User: The target is cell division protein BolA from Gammaproteobacteria.

Target sequence: MNKPEIAPIDHADITQRIVEQLPGAEVDVEGEDCNATVTVISDRFEGLASVKRQQMVLAGFADVLASGRLHALSVKPYTLAEWNERHTNLVQISL

Starting antibody Fv, numbered sequentially along each chain: VH: QVQLQQSGPGLVKPSGTLSLTCAVSGATINIYDYLSWVRQSPGRGLEWIGGINLLGNANYSPSLKSRVTMSVDQPKNQFSLHLTSVTAADTAVYYCARRRITRDYWGQGTLVTVSS VL: DIQLTQSPSSLSVSVGDRVTITCRASQAIEDLLAWYQQKPGKAPKLLLYAASSLKSGVPSRFSGSGSGTDFTLTISSLQPEDFATYYCQHDSYLWFFGGGTKVEIK

Predicted structure:
């Protein structure tokens, strides 16, 4: 376990940055040290391809990626409907 | 810190109803939570009973669904299991569980014995 | 309904051994597969989700692989605290569990 002089980004800061980019998002952070995986639920992803969704999340992390406070961020992006269909068996009625 | 505290009787007569409640502290149940009950007979594996959320239908294990109901009491921040017409085969340790995305929390377990 | 078949059902192993446990789903389930560890008298503990993603605080000697129907949990060098029963779980709205794999000291 290497401990550079620069402290790893904490999970609360990761969450805060994502919510600033995607207000109202539900965010879950896992990982150790400078590596993290985030699951992000936001309806702002509607109609967007996975790569665009990941870019939207990563946009808020350029400084910490450059400084080494974060080495890698894996992003699992969902809309609420996508999440619910797989994990809670909810069908959202279209208006 | 999130905790799940189970309550309910540990002894139920055959043909009666098993009833358990799981109280959540340290977090409020919301639309992102999936709330499950799982049981484990002595010396056996885990058996999922059912799951429920605030916004939708309960999902029940096909082998149990004719006898099981679940509910959420959002004002009390609790969810409950009812299993009817119990027999000795329903003797098990019962766990409640809360999954919010990858955040996984389990109750302490309640041994329920079905006996005269 | 999805059935999960774990193998083996038990292992007798020594500290330092590499442990491999497999889980086969009766239908393709994408990466919706979790792994749990359970010690006697305790609730199950989630180790991995989405087939290969480690929960925070889970040691890096644990790894998962697979997608579709065939999944593997690996412990690269078993430690004394790893003696437990392991379950795979279809991690969707139907939480079907595998039959479990008991990892015991040789």
């Amino acid at each position: 376990m290497n401990k550079p002089e620069i402290a790893p980004i904490d999970h609360a800061d990761i969450t805060q940055r994502i919510v600033e980019q995607l207000p109202g998002a539900e965010v879950d952070v896992e990982g150790e040290d400078c590596n993290a995986t985030v699951t992000v639920i936001s309806d702002r992803f509607e109609g967007l391809a996975s790569v665009k969704r990941q870019q939207m999340v990563l946009a808020g992390f350029a400084d910490v990626l450059a400084s080494g406070r974060l080495h890698a961020l894996s992003v699992k992006p969902y809309t609420l409907a996508e999440w619910n269909e797989r994990h809670t068996n909810l069908v959202q009625i279209s208006l | 810190q999130v905790q799940l505290q189970q309550s309910g009787p540990g002894l139920v007569k055959p043909s009666g109803t098993l009833s358990l409640t799981c109280a959540v502290s340290g977090a409020t149940i919301n639309i992102y939570d999936y709330l499950s009950w799982v049981r484990q007979s002595p010396g056996r594996g885990l058996e999922w009973i059912g799951g429920i959320n605030l916004l939708g239908n309960a999902n029940y294990s096909p082998s149990l669904k004719s006898r099981v109901t679940m509910s959420v009491d959002q004002p009390k921040n609790q969810f409950s299991l009812h299993l009817t017409s119990v027999t000795a085969a329903d003797t098990a340790v019962y766990y409640c569980a809360r999954r919010r995305i990858t955040r996984d929390y389990w109750g302490q377990g309640t041994l329920v014995t079905v006996s005269s | 309904d999805i059935q999960l078949t774990q193998s083996p059902s038990s292992l007798s192993v020594s500290v330092g051994d590499r442990v491999t446990i497999t889980c086969r789903a009766s239908q393709a389930i994408e990466d919706l597969l979790a792994w749990y560890q359970q010690k006697p008298g305790k609730a199950p503990k989630l180790l991995l989700y989405a087939a290969s993603s480690l929960k925070s605080g889970v040691p890096s000697r644990f790894s998962g692989s697979g997608s579709g129907t065939d999944f593997t949990l690996t412990i690269s060098s078993l430690q004394p605290e790893d003696f437990a029963t392991y379950y795979c779980q279809h991690d969707s709205y139907l939480w079907f569990f595998g039959g479990g794999t008991k990892v015991e000291i040789k």

Advisor: All structures and binding outcomes here are computed, not measured.

User: What does heavy-chain T102K do?

Advisor: T102, in CDR-H3, hydrogen-bonds to D28 and E30 on a target strand. The candidate ranks lower, so the starting design remains the running best. Lysine might seem to suit these acids, but its placement is too uncertain to explain the result.

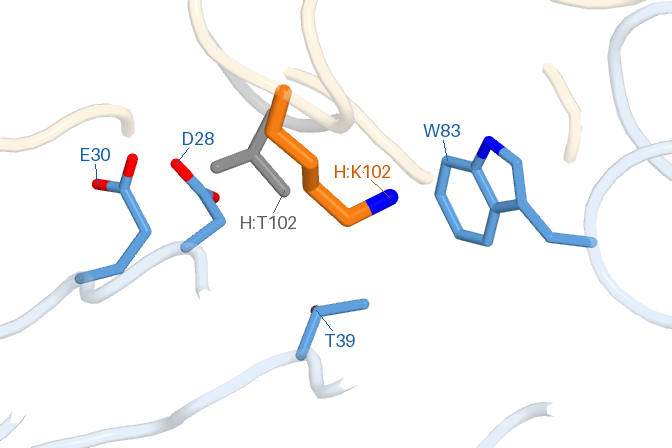
Heavy-chain T102K is shown with target D28, E30, T39 and W83, with the old side chain gray, the new one orange and target residues blue. Only one of the repeated predictions is pictured each time, with dashes for its possible hydrogen bonds; a bond that most other predictions lack is treated as absent in the text.

User: What about heavy-chain Y34V?

Advisor: Y34, in CDR-H1, rests against target T88. The modelled interface improves, and Y34V is carried forward. Valine touches both T88 and target L90, while heavy-chain N53 trades its hydrogen bond to T88 for one to the L90 backbone. The smaller side chain may let this target loop settle closer.

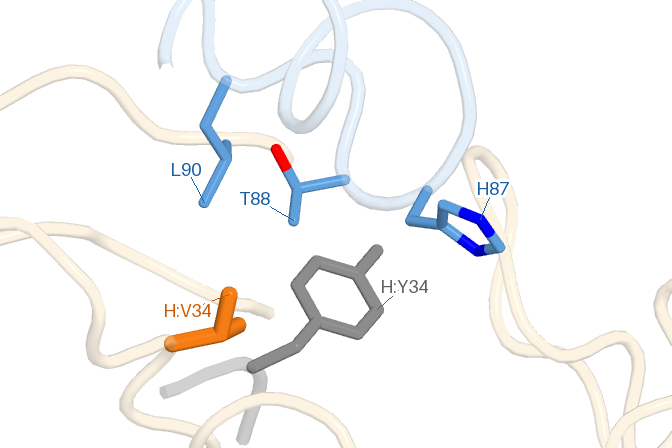
Heavy-chain Y34V is shown with target H87, T88 and L90.

User: And heavy-chain L55T?

Advisor: In the running best, this CDR-H2 leucine lies against target Q92. The mutation is predicted to be harmful and is dropped. Threonine finds no lasting contact, and heavy-chain N53 loses its bond to target L90. It may be too short to reach the target's tail.

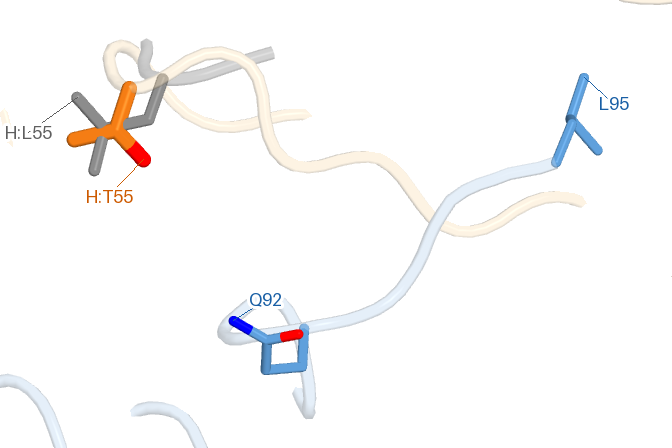
Heavy-chain L55T appears with target Q92 and L95.

User: How does light-chain Y93L fare?

Advisor: Y93, in CDR-L3, touches target N89. The candidate ranks about level with the running best, so tyrosine stays. Leucine keeps that contact and adds a hydrogen bond through its backbone, suggesting the ring is dispensable in this pose.

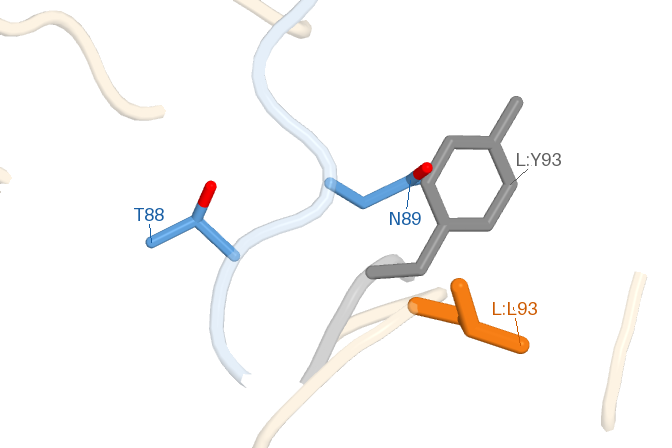
Light-chain Y93L is drawn with target T88 and N89.

User: What happens with heavy-chain R103K?

Advisor: R103, in CDR-H3, forms a salt bridge with target E26. This candidate is predicted to bind better and becomes the running best. Lysine pairs instead with target D28 and E30 and hydrogen-bonds to the V29 backbone. The charge is unchanged, so its compact tip probably fits this acidic stretch more closely.

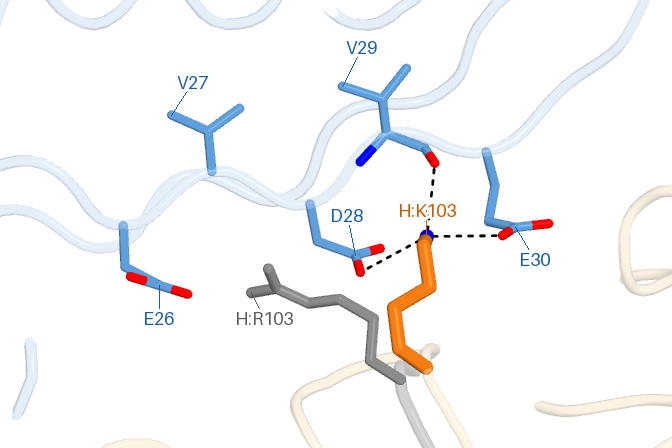
Heavy-chain R103K is shown with target E26 through E30.

User: What about heavy-chain L55M?

Advisor: L55 now only grazes target N84. The mutation is predicted to be harmless but brings no gain, and leucine stays. Methionine has no stable partner either, so there was probably little to lose in this pose.

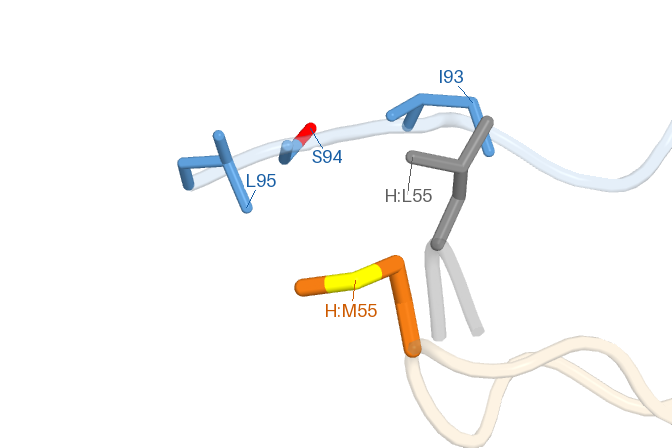
Heavy-chain L55M appears with target I93, S94 and L95, with the old binder overlaid on the new pose.

User: And light-chain F96L?

Advisor: F96, in CDR-L3, has no persistent contact with the target. The ranking hardly moves, and the running best stands. Leucine makes none either, which likely explains the indifference.

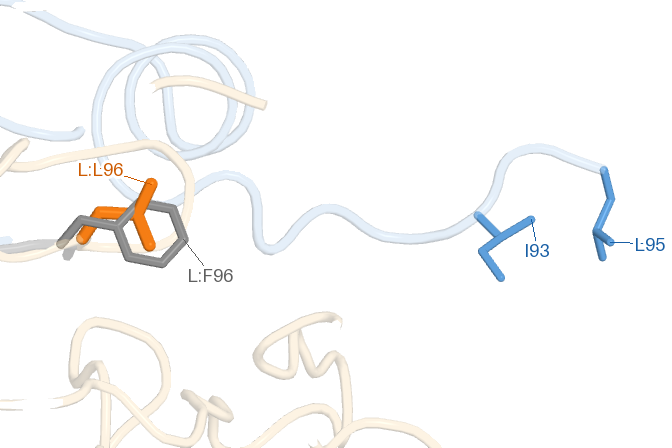
Light-chain F96L is drawn with target I93 and L95.

User: What does heavy-chain Y32F do?

Advisor: Y32, in CDR-H1, sits against target E26, I41 and L80. The modelled interface deteriorates sharply, so tyrosine is retained. The pose shifts, and phenylalanine leaves L80 while adding target V27, D28, T39 and W83. Heavy-chain R100 loses its salt bridge to E26, and heavy-chain V34 leaves target T88. Only a hydroxyl is removed, so it may help position the ring, although no specific hydrogen bond accounts for this.

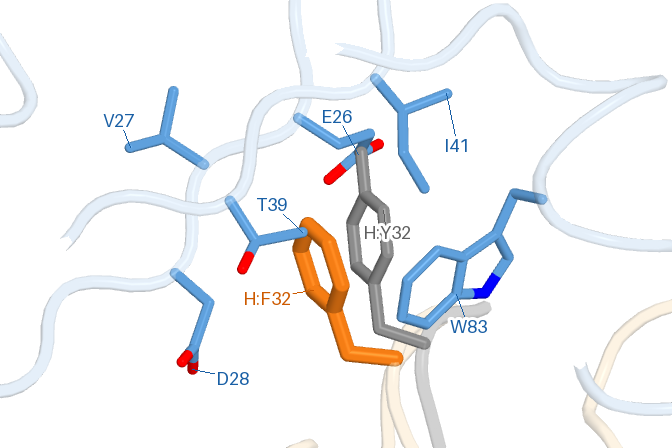
Heavy-chain Y32F appears with target E26, V27, D28, T39, I41 and W83, with the old binder overlaid on the new pose.

User: How about light-chain Y49T?

Advisor: This framework tyrosine leans on target E30. The candidate is expected to be a weaker binder and is set aside. Threonine holds no contact, probably because it cannot span the distance the ring covers.

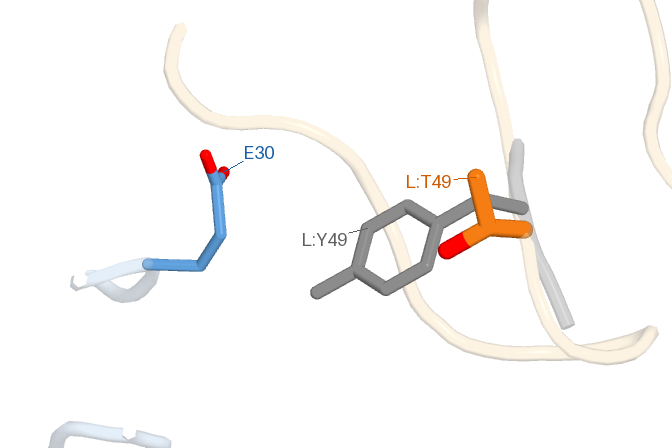
Light-chain Y49T is shown with target E30.

User: What comes of heavy-chain R100H?

Advisor: R100, in CDR-H3, makes a salt bridge to target E26. The candidate ranks higher, and R100H joins the running best. Histidine hydrogen-bonds to E26 and the pose shifts. Heavy-chain N53 now bonds to the backbone of target T88 and N89, and heavy-chain L55 meets target L90, though light-chain D31 loses its salt bridge to target R86. The shorter side chain may allow a better fit against the target loop.

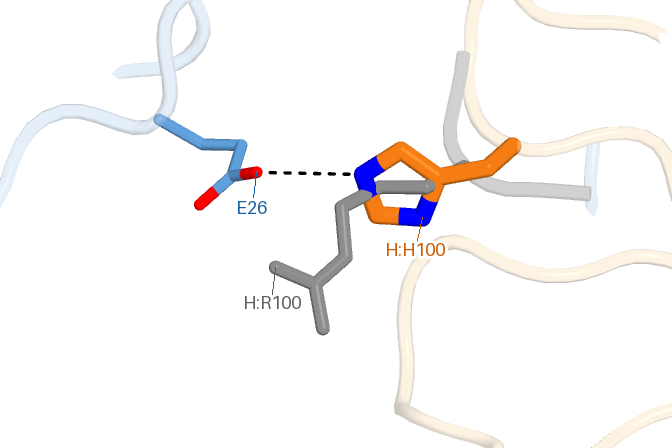
Heavy-chain R100H is drawn with target E26.

User: And light-chain S53K?

Advisor: S53, in CDR-L2, hydrogen-bonds to target K76. The candidate is predicted to bind worse, so serine stays. The new lysine only brushes K76, the pose moves, and the newly gained contacts of heavy-chain N53 and L55 disappear. Repulsion between the two lysines is a plausible cause.

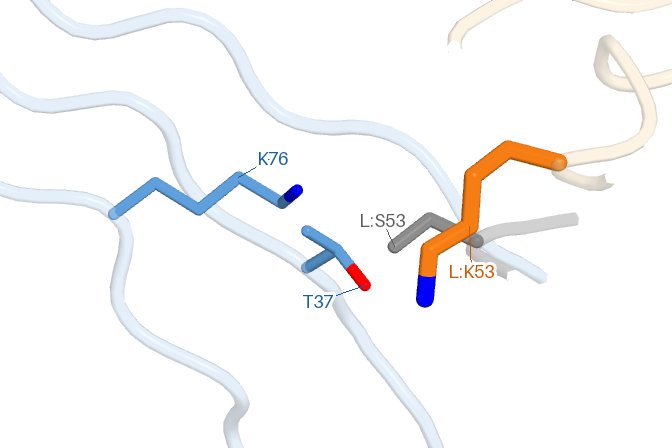
Light-chain S53K appears with target T37 and K76.

User: What does light-chain Y93I do?

Advisor: Y93 now lies along target R86 through N89, with a backbone hydrogen bond to R86. This candidate ranks lower and is not kept. Isoleucine rests only on T88, the backbone bond moves to H87, and heavy-chain N53 loses its hold on the loop. Leucine was tolerated earlier, so either isoleucine's branching near the backbone or the ring's larger role in this pose may matter.

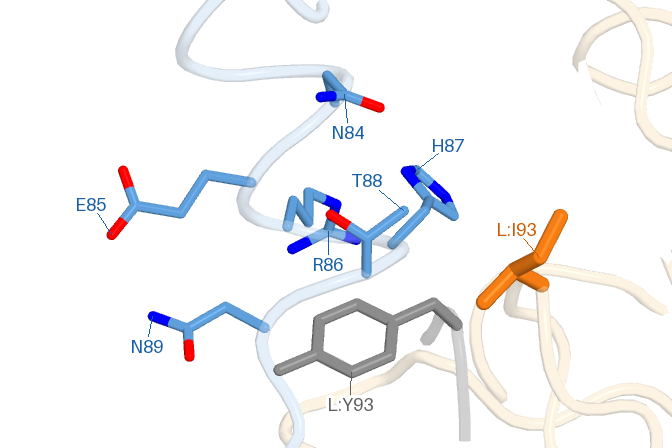
Light-chain Y93I is shown with target N84 through N89.

User: How does light-chain L32E fare?

Advisor: L32, in CDR-L1, presses against target R86. The mutation is predicted to be harmful, and leucine remains. Glutamate does form a salt bridge with R86, but light-chain E30 already supplies one. Another acid may not repay the cost of shedding water and losing nonpolar contact.

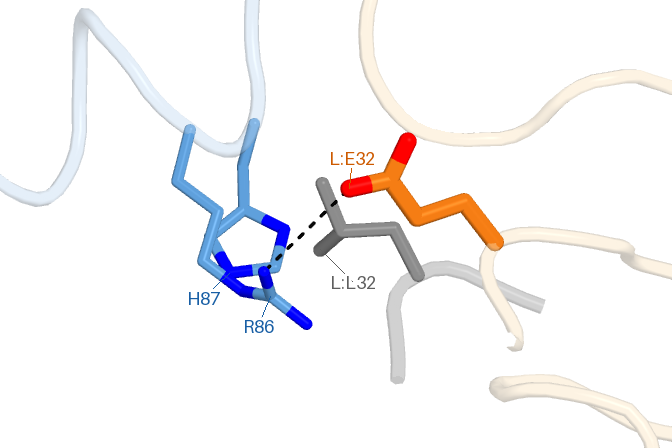
Light-chain L32E is drawn with target R86 and H87.

User: What about heavy-chain N59E?

Advisor: N59, in CDR-H2, makes only glancing contact with target N89. The modelled interface deteriorates, leaving the running best unchanged. Glutamate lies against target L90 in a shifted pose, while heavy-chain N53 loses its backbone partners and heavy-chain L55 leaves L90. A charge beside this nonpolar residue may unsettle the loop.

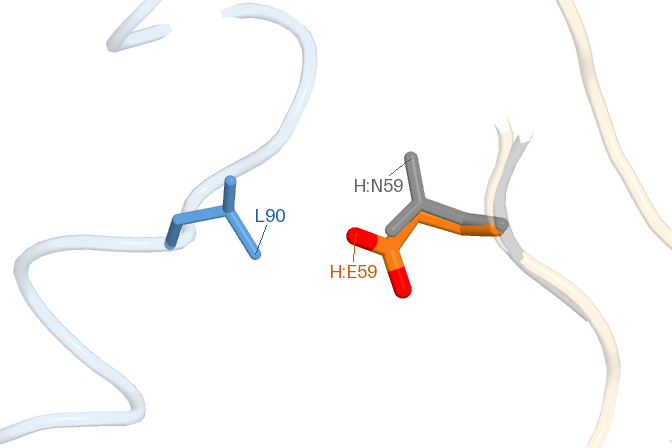
Heavy-chain N59E appears with target L90, with the old binder overlaid on the new pose.

User: And light-chain L32G?

Advisor: L32 still rests on target R86. The candidate is expected to be a weaker binder and is dropped. Glycine loses the contact, and the pose shifts, again at the expense of heavy-chain N53 and L55. Together with L32E, this suggests that nonpolar bulk matters here.

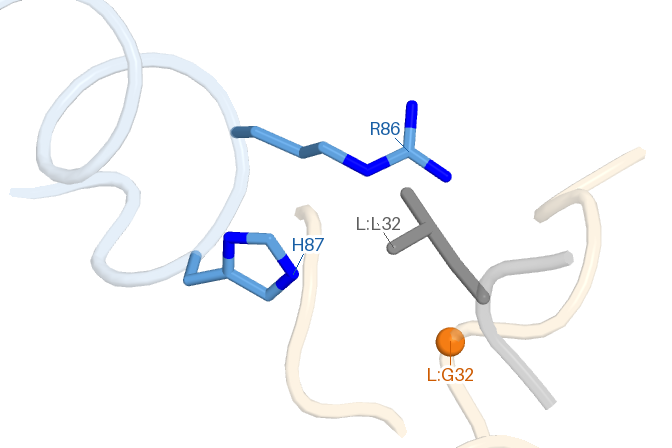
Light-chain L32G is shown with target R86 and H87.

User: Which design is best overall?

Advisor: The one carrying heavy-chain Y34V/R100H/R103K. It ranks far higher than the start, and its interface is predicted with confidence.

Final sequence: VH: QVQLQQSGPGLVKPSGTLSLTCAVSGATINIYDVLSWVRQSPGRGLEWIGGINLLGNANYSPSLKSRVTMSVDQPKNQFSLHLTSVTAADTAVYYCARRHITKDYWGQGTLVTVSS VL: DIQLTQSPSSLSVSVGDRVTITCRASQAIEDLLAWYQQKPGKAPKLLLYAASSLKSGVPSRFSGSGSGTDFTLTISSLQPEDFATYYCQHDSYLWFFGGGTKVEIK

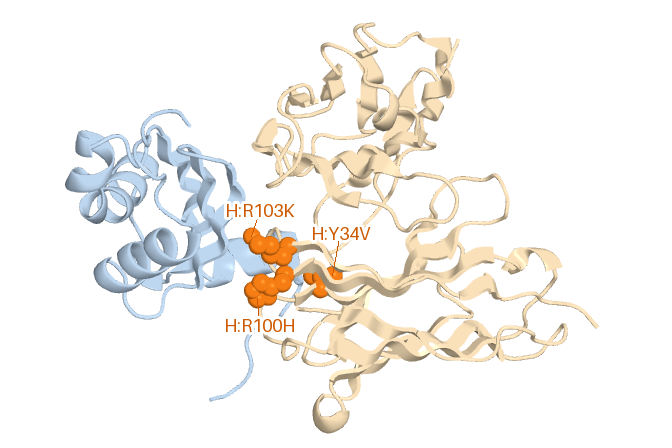
The whole final complex is shown with the target pale blue, the binder pale orange and the side chains that differ from the start as orange spheres.

User: What does this target want from a binder?

Advisor: Along the target's acidic strand, the predictions favor heavy-chain histidine at 100 for E26, with threonine at 102 and lysine at 103 for D28 and E30. Heavy-chain Y32 and light-chain Y49 are best left as tyrosines. Heavy-chain I101 and light-chain K55 and S56 also engage this strand, though no candidate tests them.

Around target R86 through L90, they favor a small nonpolar valine at heavy-chain 34, leucine at light-chain 32 and tyrosine at light-chain 93, with heavy-chain N53 bonding to the target backbone and heavy-chain L55 against L90. Target K76 is better served by serine than by lysine at light-chain 53.

The predictions argue most strongly against removing the hydroxyl of heavy-chain Y32. They also disfavor threonine at heavy-chain 55 or light-chain 49, glycine at light-chain 32, and glutamate at heavy-chain 59. Finally, avoid adding a charge merely because its opposite is nearby: heavy-chain T102K and light-chain L32E both look complementary, yet both rank lower.